# Fitting an antibody to nematode cysteine-rich protein 1

This site on nematode cysteine-rich protein 1 posed a mixed chemical problem. A tyrosine, a phenylalanine and an alanine ran straight into a glutamate, an arginine and a lysine, so an antibody had to cover a greasy patch while accommodating charges of both signs right beside it.

Target sequence: MPNCPKCNKPVYFAERKVSMGKDWHASCLRCFNEPCGKVLTPGGHSEHNGLPYCNLCYRALFGPKGYGHGGTESHTFHGGKTG

Starting antibody Fv: VH: QVQLPESGPRLVKPSETLSLTCSVSGESRSIASYYWTWIRQHPGKGLEWIGNIFGVNITEYSPSLKTRLTISIDTSKNQFYLRLNSATAADTAVYYCARISPIDEDSPRYSLVMDVWGQGTTVTVSS VL: DIVMTQSPLSLPVTPGEPASISCRSSQSLVSTNGNNLLDWYLQKPGQSPQLLIYLASIRFSGVPDRFSGSGSGTYFTLKISRVEAEDVGVYYCMQGHEIPLTFGQGTKVEIK

Predicted structure:
């Protein structure tokens, strides 16, 4: 019985969520951006380096660098503004 | 309303393959988003779990049957299938298909349960 | 495999009276999260099974409140506070803790 990727404890059948080819506890499949922590639905979230993120946090943390400033910092750029 | 009619031959000869189809109707989501399961009930006996499929190819089989058992799914037809090779009289049973669904998805009370069952089909394995 | 044992196997009842069915498991059904992974099903005469109770004590949608479940670990009870004629059939406990999923032998509830 494989362990949950988040807590490293067994995932019993009735508690499974299957995502990214692994078994998760329902309460453990959350956005790994700590301030967010939103519960995720399999297939309805993003992945970065094997970790799950809600789509909003994924875009804000790992999205294209060109948000708002086109390659200059002549003004303040804040990635969270677009997300 | 979701319905799960089972279909297939009612009589199977020994050594032949027992093949059943579960047709899923009334489901608005992709059937690949649930577990689908086969359960059987021998005459005068209780319920026995046979196996599951999740998605298109994630299968789990009862250890007593797994060497003879294949469960598969066709999402384009909304059907999933039971194939049990080398049938014997011990395979005579009523066969049910069922959906295994999450309840209370965003809650500590999350659980996978068999919430929808087919009506059952009787299969007799006999010469 | 987790063996599920029900008692009694036959339960004749008088309508309006309470009924109680027990289920024992050969191993604890408590998950890491503290849930008891035990469900109850009813198979009415000529019908397929239907879910009554999940997580040992939570009624499934549409199930009357005369049905209640309790217990933890390896011992569980289903109670019907006042049996009605439509409650006849075979009651099964099932463990959802690990594969293979396993059922109790069933308890046949019938009107005496």
């Amino acid at each position: 019985m494989p362990n949950c990727p988040k807590c490293n404890k067994p995932v019993y059948f009735a508690e499974r969520k299957v995502s990214m080819g692994k078994d998760w506890h329902a309460s453990c499949l959350r956005c790994f951006n700590e301030p967010c922590g939103k519960v995720l639905t399999p297939g309805g979230h993003s992945e970065h380096n094997g970790l799950p993120y809600c789509n909003l946090c994924y875009r804000a943390l790992f999205g294209p660098k060109g948000y708002g400033h086109g390659g200059t910092e002549s003004h303040t750029f804040h990635g969270g503004k677009t997300g | 309303q979701v319905q799960l009619p089972e279909s297939g031959p009612r009589l199977v000869k020994p050594s032949e393959t027992l093949s059943l189809t579960c047709s899923v109707s009334g489901e608005s989501r992709s059937i690949a988003s649930y577990y689908w399961t086969w359960i059987r009930q021998h005459p005068g006996k209780g319920l026995e779990w046979i196996g599951n499929i999740f998605g298109v190819n994630i299968t789990e089989y009862s250890p007593s049957l797994k060497t003879r058992l294949t469960i598969s799914i066709d999402t384009s037809k909304n059907q999933f299938y039971l194939r049990l090779n080398s049938a014997t009289a011990a395979d005579t049973a009523v066969y049910y298909c069922a959906r295994i669904s999450p309840i209370d998805e965003d809650s500590p009370r999350y659980s996978l349960v068999m919430d929808v069952w087919g009506q059952g089909t009787t299969v007799t394995v006999s010469s | 495999d987790i063996v599920m044992t029900q008692s009694p196997l036959s339960l004749p009842v008088t309508p309006g009276e309470p009924a109680s069915i027990s289920c024992r498991s050969s191993q604890s059904l408590v998950s890491t999260n503290g849930n008891n992974l035990l469900d109850w099903y009813l198979q009415k005469p000529g019908q397929s099974p239907q879910l009554l109770i999940y997580l040992a004590s939570i009624r499934f949608s549409g199930v009357p409140d005369r049905f209640s479940g309790s217990g933890s670990g390896t011992y569980f009870t289903l109670k019907i506070s006042r049996v009605e004629a439509e409650d006849v059939g075979v009651y099964y406990c099932m463990q959802g803790h690990e594969i293979p999923l396993t059922f109790g032998q069933g308890t046949k509830v019938e009107i005496k």

All structures and effects here came from computational prediction, and none was confirmed by experiment. Residues are numbered sequentially along each chain, without an antibody numbering scheme.

In the starting model, the light chain met target Tyr12 and Glu15, the heavy chain met the target strand from Arg16 to Val18, and both converged on the target's helical Phe13 and Ala14. Each variant was made from the best design so far, called the parent.

## Light-chain His97Phe

In simulations of the complex, the light-chain His97Phe variant was predicted to bind more favorably than the parent, and it became the new parent. Both residues at this CDR-L3 position lay against target Tyr12 and made a backbone-to-backbone hydrogen bond with target Phe13. With the partners unchanged, the larger, less polar ring probably just suited the tyrosine better.

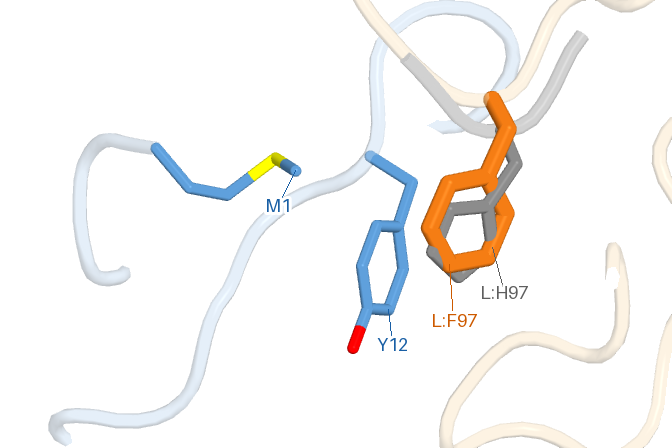
Light-chain His97Phe, with the old side chain in gray, the new one in orange, and target Met1 and Tyr12 in blue. In every panel, a dashed line is a polar contact in that particular model; the discussion ignores those that don't recur across predictions.

## Heavy-chain Glu60Tyr

The heavy-chain Glu60Tyr variant was expected to bind far less tightly than the parent. The CDR-H2 glutamate had formed a salt bridge with target Arg16, whereas tyrosine offered only a hydrogen bond. Heavy-chain Tyr35 also lost its hydrogen bond to that arginine and its contact with target Val18, suggesting that the neutral ring both gave up a charge pair and disturbed a neighbor.

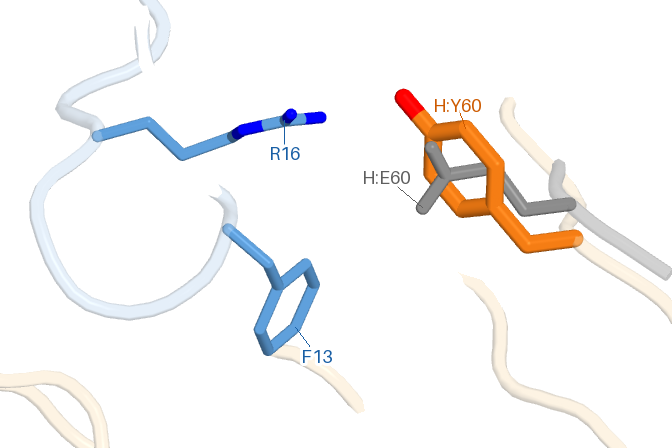
Heavy-chain Glu60Tyr with target Phe13 and Arg16.

## Heavy-chain Arg29Asn

The predicted interaction with the target suffered badly in the heavy-chain Arg29Asn variant. This CDR-H1 arginine had no consistent contact with the target, and the variant could not be placed reliably, so the contacts did not explain the result. An effect on loop shape was one possibility.

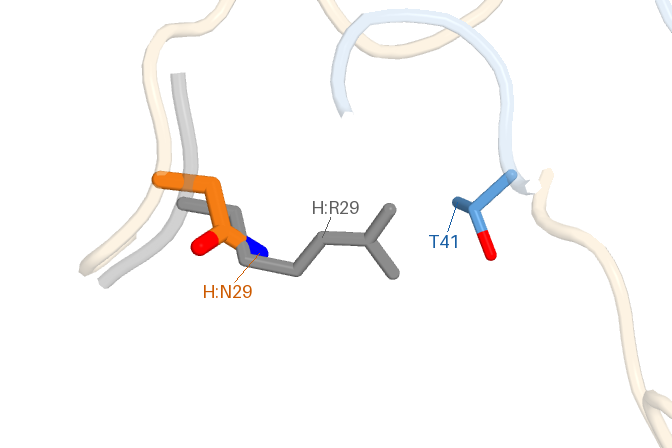
Heavy-chain Arg29Asn, laid onto the parent's pose, with target Thr41.

## Heavy-chain Glu60Arg

Incorporating heavy-chain Glu60Arg sharply reduced predicted affinity. No dependable binding geometry emerged. The mutation replaced the salt-bridge partner of target Arg16 with another positive charge, which likely turned attraction into repulsion.

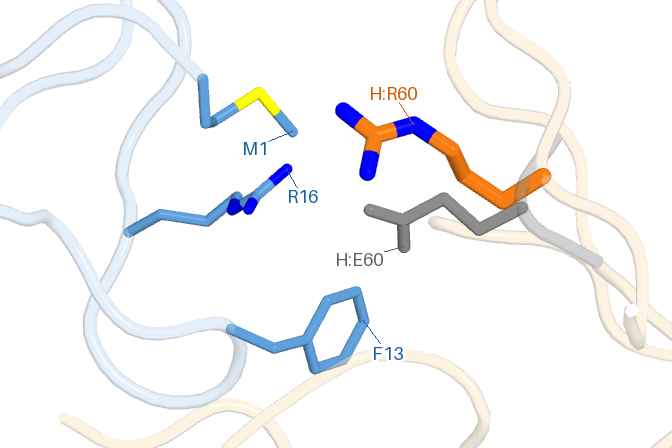
Heavy-chain Glu60Arg with target Met1, Phe13 and Arg16.

## Light-chain Leu37Asn

Carrying light-chain Leu37Asn, the modelled complex appeared far less stable than the parent's. The CDR-L1 leucine had rested against target Tyr12, Ala14 and Glu15, while the variant's placement was uncertain. Asparagine is similarly branched but has a polar amide, which probably offered too little nonpolar surface here.

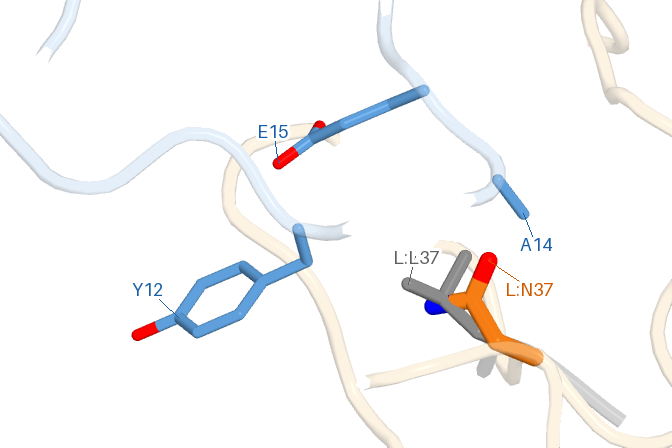
Light-chain Leu37Asn with target Tyr12, Ala14 and Glu15.

## Light-chain Thr32Asn

In simulations, the light-chain Thr32Asn variant was predicted to bind less favorably than the parent. The CDR-L1 threonine had only grazed target Pro10, Tyr12 and His25, and asparagine similarly brushed target Lys9, Pro10 and Tyr12. Next door, however, light-chain Asn33 lost its hydrogen bond and packing with target Glu15, so the cost may have come from a shift in the loop.

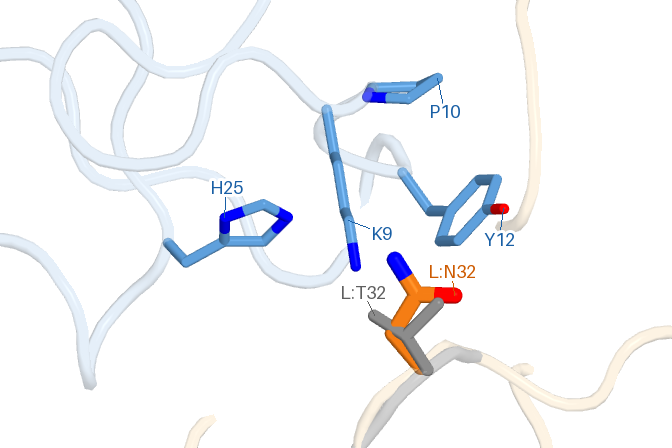
Light-chain Thr32Asn, with the parent laid onto the new pose, beside target Lys9, Pro10, Tyr12 and His25.

## Light-chain Ser31Trp

The light-chain Ser31Trp variant was predicted to bind much less tightly than the parent. The CDR-L1 serine had tucked against target Tyr12 and hydrogen-bonded to target Glu15. The variant had no clear docking arrangement, plausibly because tryptophan removed the hydroxyl and crowded a small space.

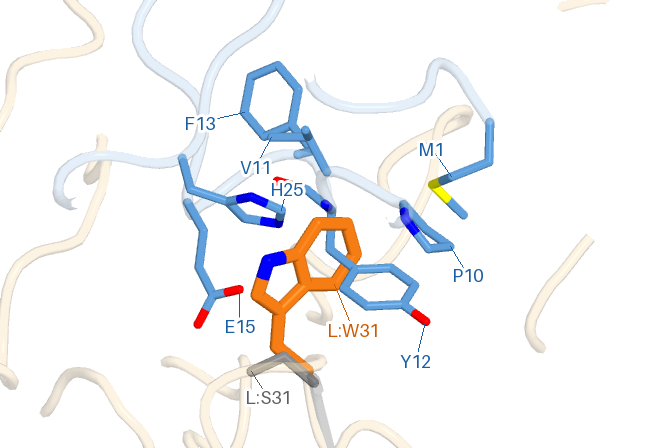
Light-chain Ser31Trp, laid onto the parent's pose, with target residues including Tyr12, Phe13 and Glu15.

## Heavy-chain Glu60Thr

The computed interaction suffered heavily with heavy-chain Glu60Thr, and the model could not settle on a complex. Threonine is short and neutral, so it could not replace the salt bridge to target Arg16. With aromatic, basic and small polar replacements all faring poorly, loss of the negative charge was the simplest shared explanation.

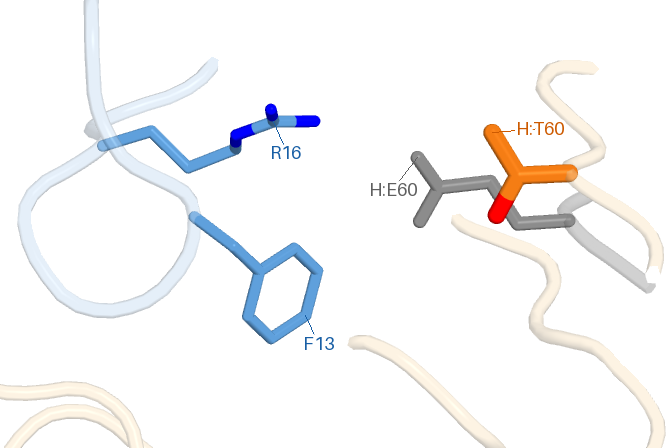
Heavy-chain Glu60Thr with target Phe13 and Arg16.

## Heavy-chain Tyr110Phe

Incorporating heavy-chain Tyr110Phe greatly reduced predicted affinity. The CDR-H3 tyrosine had lain across target Glu15, Arg16, Lys17 and Ala26 and hydrogen-bonded to the Arg16 backbone. The variant's contacts were too uncertain to read, but only the hydroxyl had been removed, which pointed to that bond as an anchor.

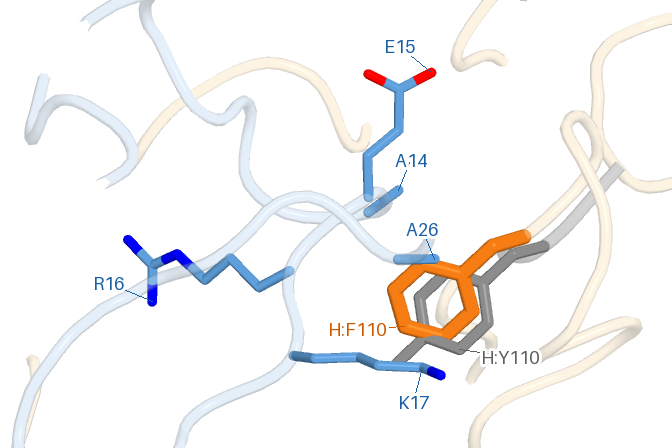
Heavy-chain Tyr110Phe, laid onto the parent's pose, with target Ala14 through Lys17 and Ala26.

## Heavy-chain Tyr35Phe

Carrying heavy-chain Tyr35Phe, the modelled complex appeared about as stable as the parent's, and the mutation was not kept. In the parent, this CDR-H1 tyrosine touched target Phe13 and Val18 and hydrogen-bonded to target Arg16. Phenylalanine sat against Arg16 and Val18 instead. This hydroxyl seemed dispensable, perhaps because ring packing compensated or because heavy-chain Glu60 already supplied a polar partner for the arginine.

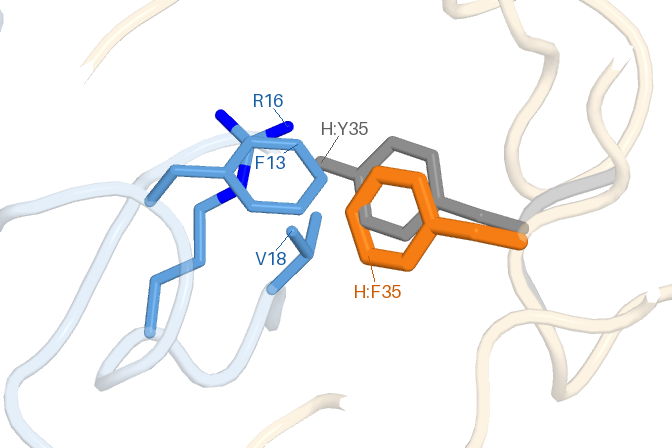
Heavy-chain Tyr35Phe with target Phe13, Arg16 and Val18.

## Light-chain Leu101Thr

In simulations, the light-chain Leu101Thr variant was predicted to bind far less favorably than the parent. The CDR-L3 leucine had been part of the hydrophobic cluster around target Phe13. No trustworthy arrangement was found for the variant, but the shorter, more polar threonine probably left that ring poorly covered.

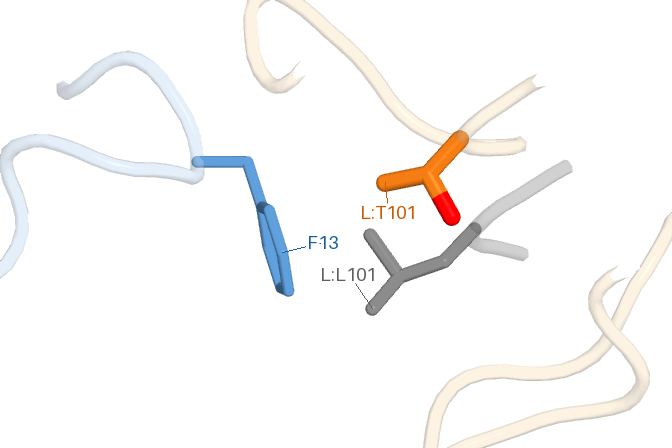
Light-chain Leu101Thr with target Phe13.

## Light-chain Leu37Trp

The light-chain Leu37Trp variant was expected to bind far less tightly than the parent. Leucine had fitted against target Tyr12, Ala14 and Glu15, whereas this variant's position was unresolved. Tryptophan has ample nonpolar surface, so the likelier trouble was the breadth of its fused rings.

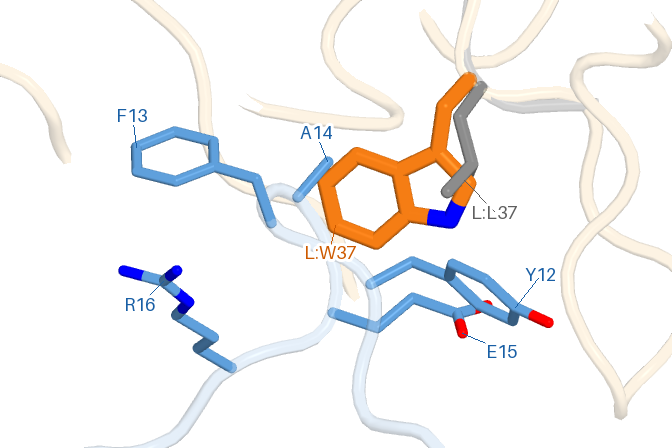
Light-chain Leu37Trp, laid onto the parent's pose, with target Tyr12 through Arg16.

## Light-chain Leu101Arg

The predicted interaction suffered severely with light-chain Leu101Arg, which yielded no convincing binding mode. A long, charged side chain had replaced the leucine against target Phe13. Together with the threonine result, this suggested that the position needed a well-fitted hydrophobic residue.

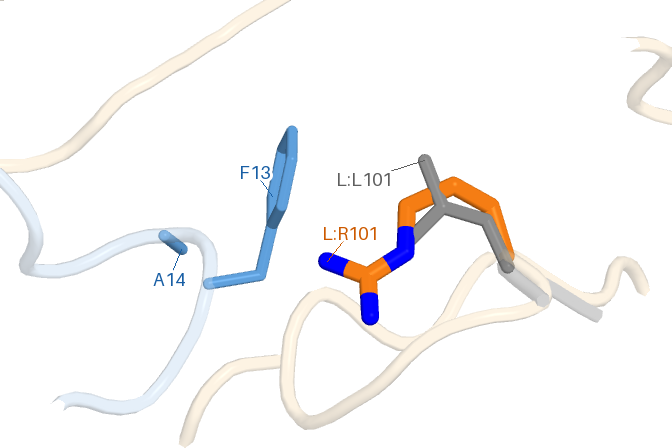
Light-chain Leu101Arg with target Phe13 and Ala14.

## Light-chain Asn33Asp

Incorporating light-chain Asn33Asp reduced predicted affinity. The CDR-L1 asparagine had touched and hydrogen-bonded to target Glu15. Aspartate found a hydrogen bond to target Ser27 but put a negative charge near that glutamate. Light-chain Ser31 and Asn35 lost their bonds to Glu15, and Ser31 lost contact with target Tyr12, consistent with repulsion unsettling the loop.

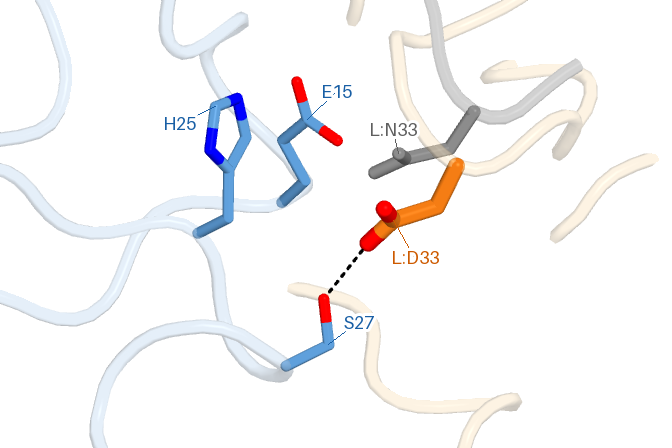
Light-chain Asn33Asp with target Glu15, His25 and Ser27.

## Heavy-chain Leu112Phe

Carrying heavy-chain Leu112Phe, the modelled complex appeared much less stable than the parent's. The CDR-H3 leucine had nestled against target Phe13 and Ala14, with a main-chain hydrogen bond to the alanine's backbone. The variant could not be docked with any certainty, and its rigid ring may have prevented the close approach that this bond required.

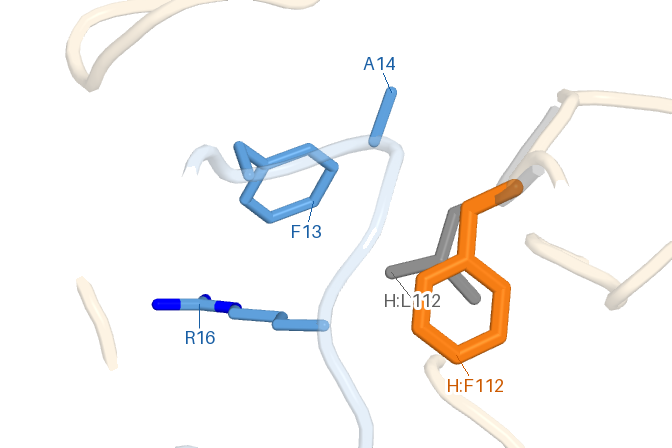
Heavy-chain Leu112Phe with target Phe13, Ala14 and Arg16.

## Light-chain Leu37Tyr

In simulations, the light-chain Leu37Tyr variant was predicted to bind more favorably than the parent, and the mutation was carried forward. Tyrosine kept leucine's contacts with target Ala14 and Glu15 but not Tyr12. Target Glu15 also lost packing from light-chain Asn33 and a hydrogen bond from light-chain Asn35, while heavy-chain Tyr35 lost contact with target Val18.

These losses did not explain the gain. Possibly a single flat ring supplied the surface that asparagine lacked without the width of tryptophan.

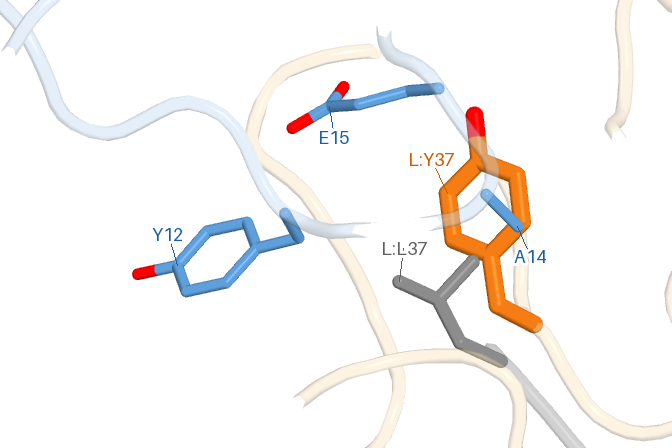
Light-chain Leu37Tyr with target Tyr12, Ala14 and Glu15.

## Heavy-chain Tyr110Phe, revisited

Made from the updated parent, the heavy-chain Tyr110Phe variant was again expected to bind far less tightly. This time its contacts were readable: phenylalanine still lay across target Glu15, Arg16, Lys17 and Ala26, but the hydrogen bond to the Arg16 backbone was gone. That strengthened the inference that the hydroxyl itself mattered.

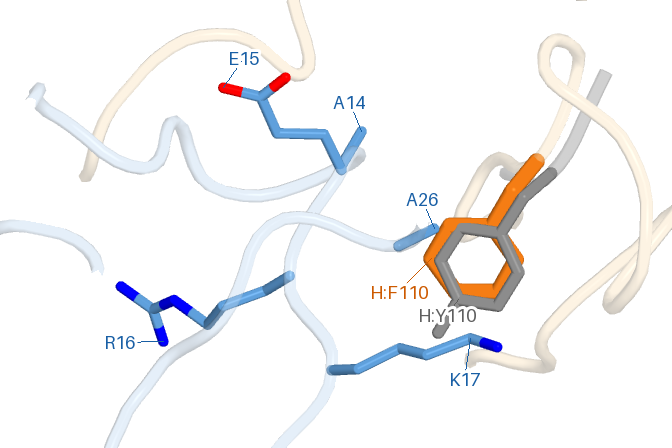
Heavy-chain Tyr110Phe with target Ala14 through Lys17 and Ala26.

## Heavy-chain Phe54Tyr

The predicted interaction benefited from heavy-chain Phe54Tyr, which was kept. Both rings at this CDR-H2 position rested on target Val18, and tyrosine made no new hydrogen bond to the target, so the contacts left the gain unexplained. A hydroxyl may simply have suited a partly exposed edge.

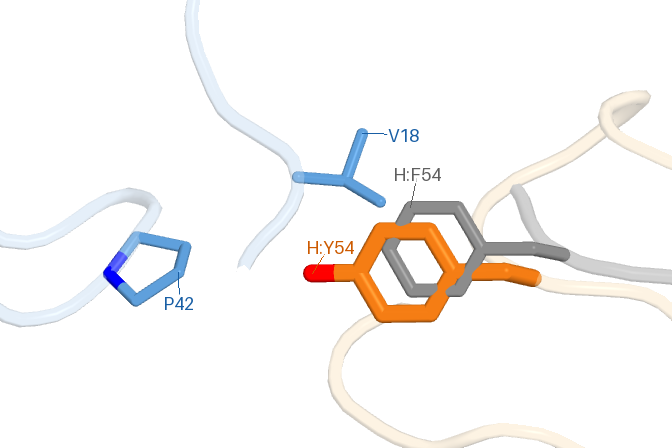
Heavy-chain Phe54Tyr with target Val18 and Pro42.

## The resulting antibody

The best design combined light-chain His97Phe and Leu37Tyr with heavy-chain Phe54Tyr. It was predicted to bind far more favorably than the starting antibody, although confidence in its modelled interface was only moderate.

Final sequence: VH: QVQLPESGPRLVKPSETLSLTCSVSGESRSIASYYWTWIRQHPGKGLEWIGNIYGVNITEYSPSLKTRLTISIDTSKNQFYLRLNSATAADTAVYYCARISPIDEDSPRYSLVMDVWGQGTTVTVSS VL: DIVMTQSPLSLPVTPGEPASISCRSSQSLVSTNGNNYLDWYLQKPGQSPQLLIYLASIRFSGVPDRFSGSGSGTYFTLKISRVEAEDVGVYYCMQGFEIPLTFGQGTKVEIK

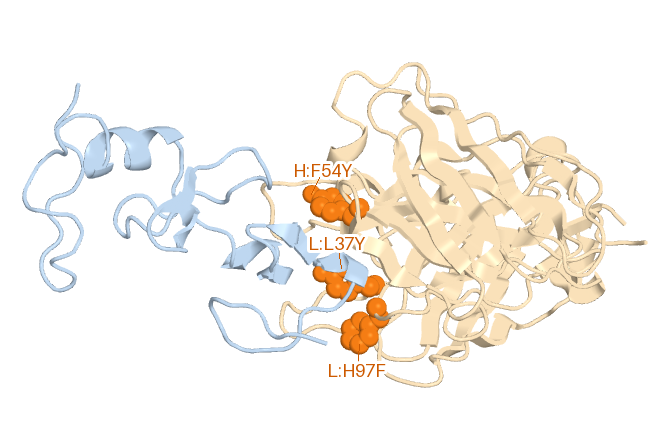
The whole final complex, with the target in pale blue, the antibody in pale orange, and side chains that differ from the start as orange spheres.

## What this target wanted from a binder

The predictions favored an aliphatic pocket around target Phe13, lined by heavy-chain Ile100 and Leu112 and light-chain Ile99 and Leu101. Backbone hydrogen bonds from heavy-chain Leu112 and light-chain Gly96 and Phe97 held the same target helix. Around this core, single aromatic rings were favored: light-chain Phe97 on target Tyr12, light-chain Tyr37 on target Ala14 and Glu15, and heavy-chain Tyr54 on target Val18.

Among polar contacts, the predictions favored heavy-chain Glu60 opposite target Arg16, the hydroxyl of heavy-chain Tyr110 at that arginine's backbone, and the small donor light-chain Ser31 beside target Glu15. Heavy-chain position 35 accepted either tyrosine or phenylalanine.

The predictions disfavored an acid near target Glu15, neutral or basic replacements for heavy-chain Glu60, and polar or charged replacements for light-chain Leu101. Size mattered too, with asparagine or tryptophan at light-chain position 37, tryptophan at light-chain position 31 and phenylalanine at heavy-chain position 112 all predicted to be very costly. The predictions also favored keeping heavy-chain Arg29 and light-chain Thr32 over asparagine, even though these residues made little or no direct contact with the target.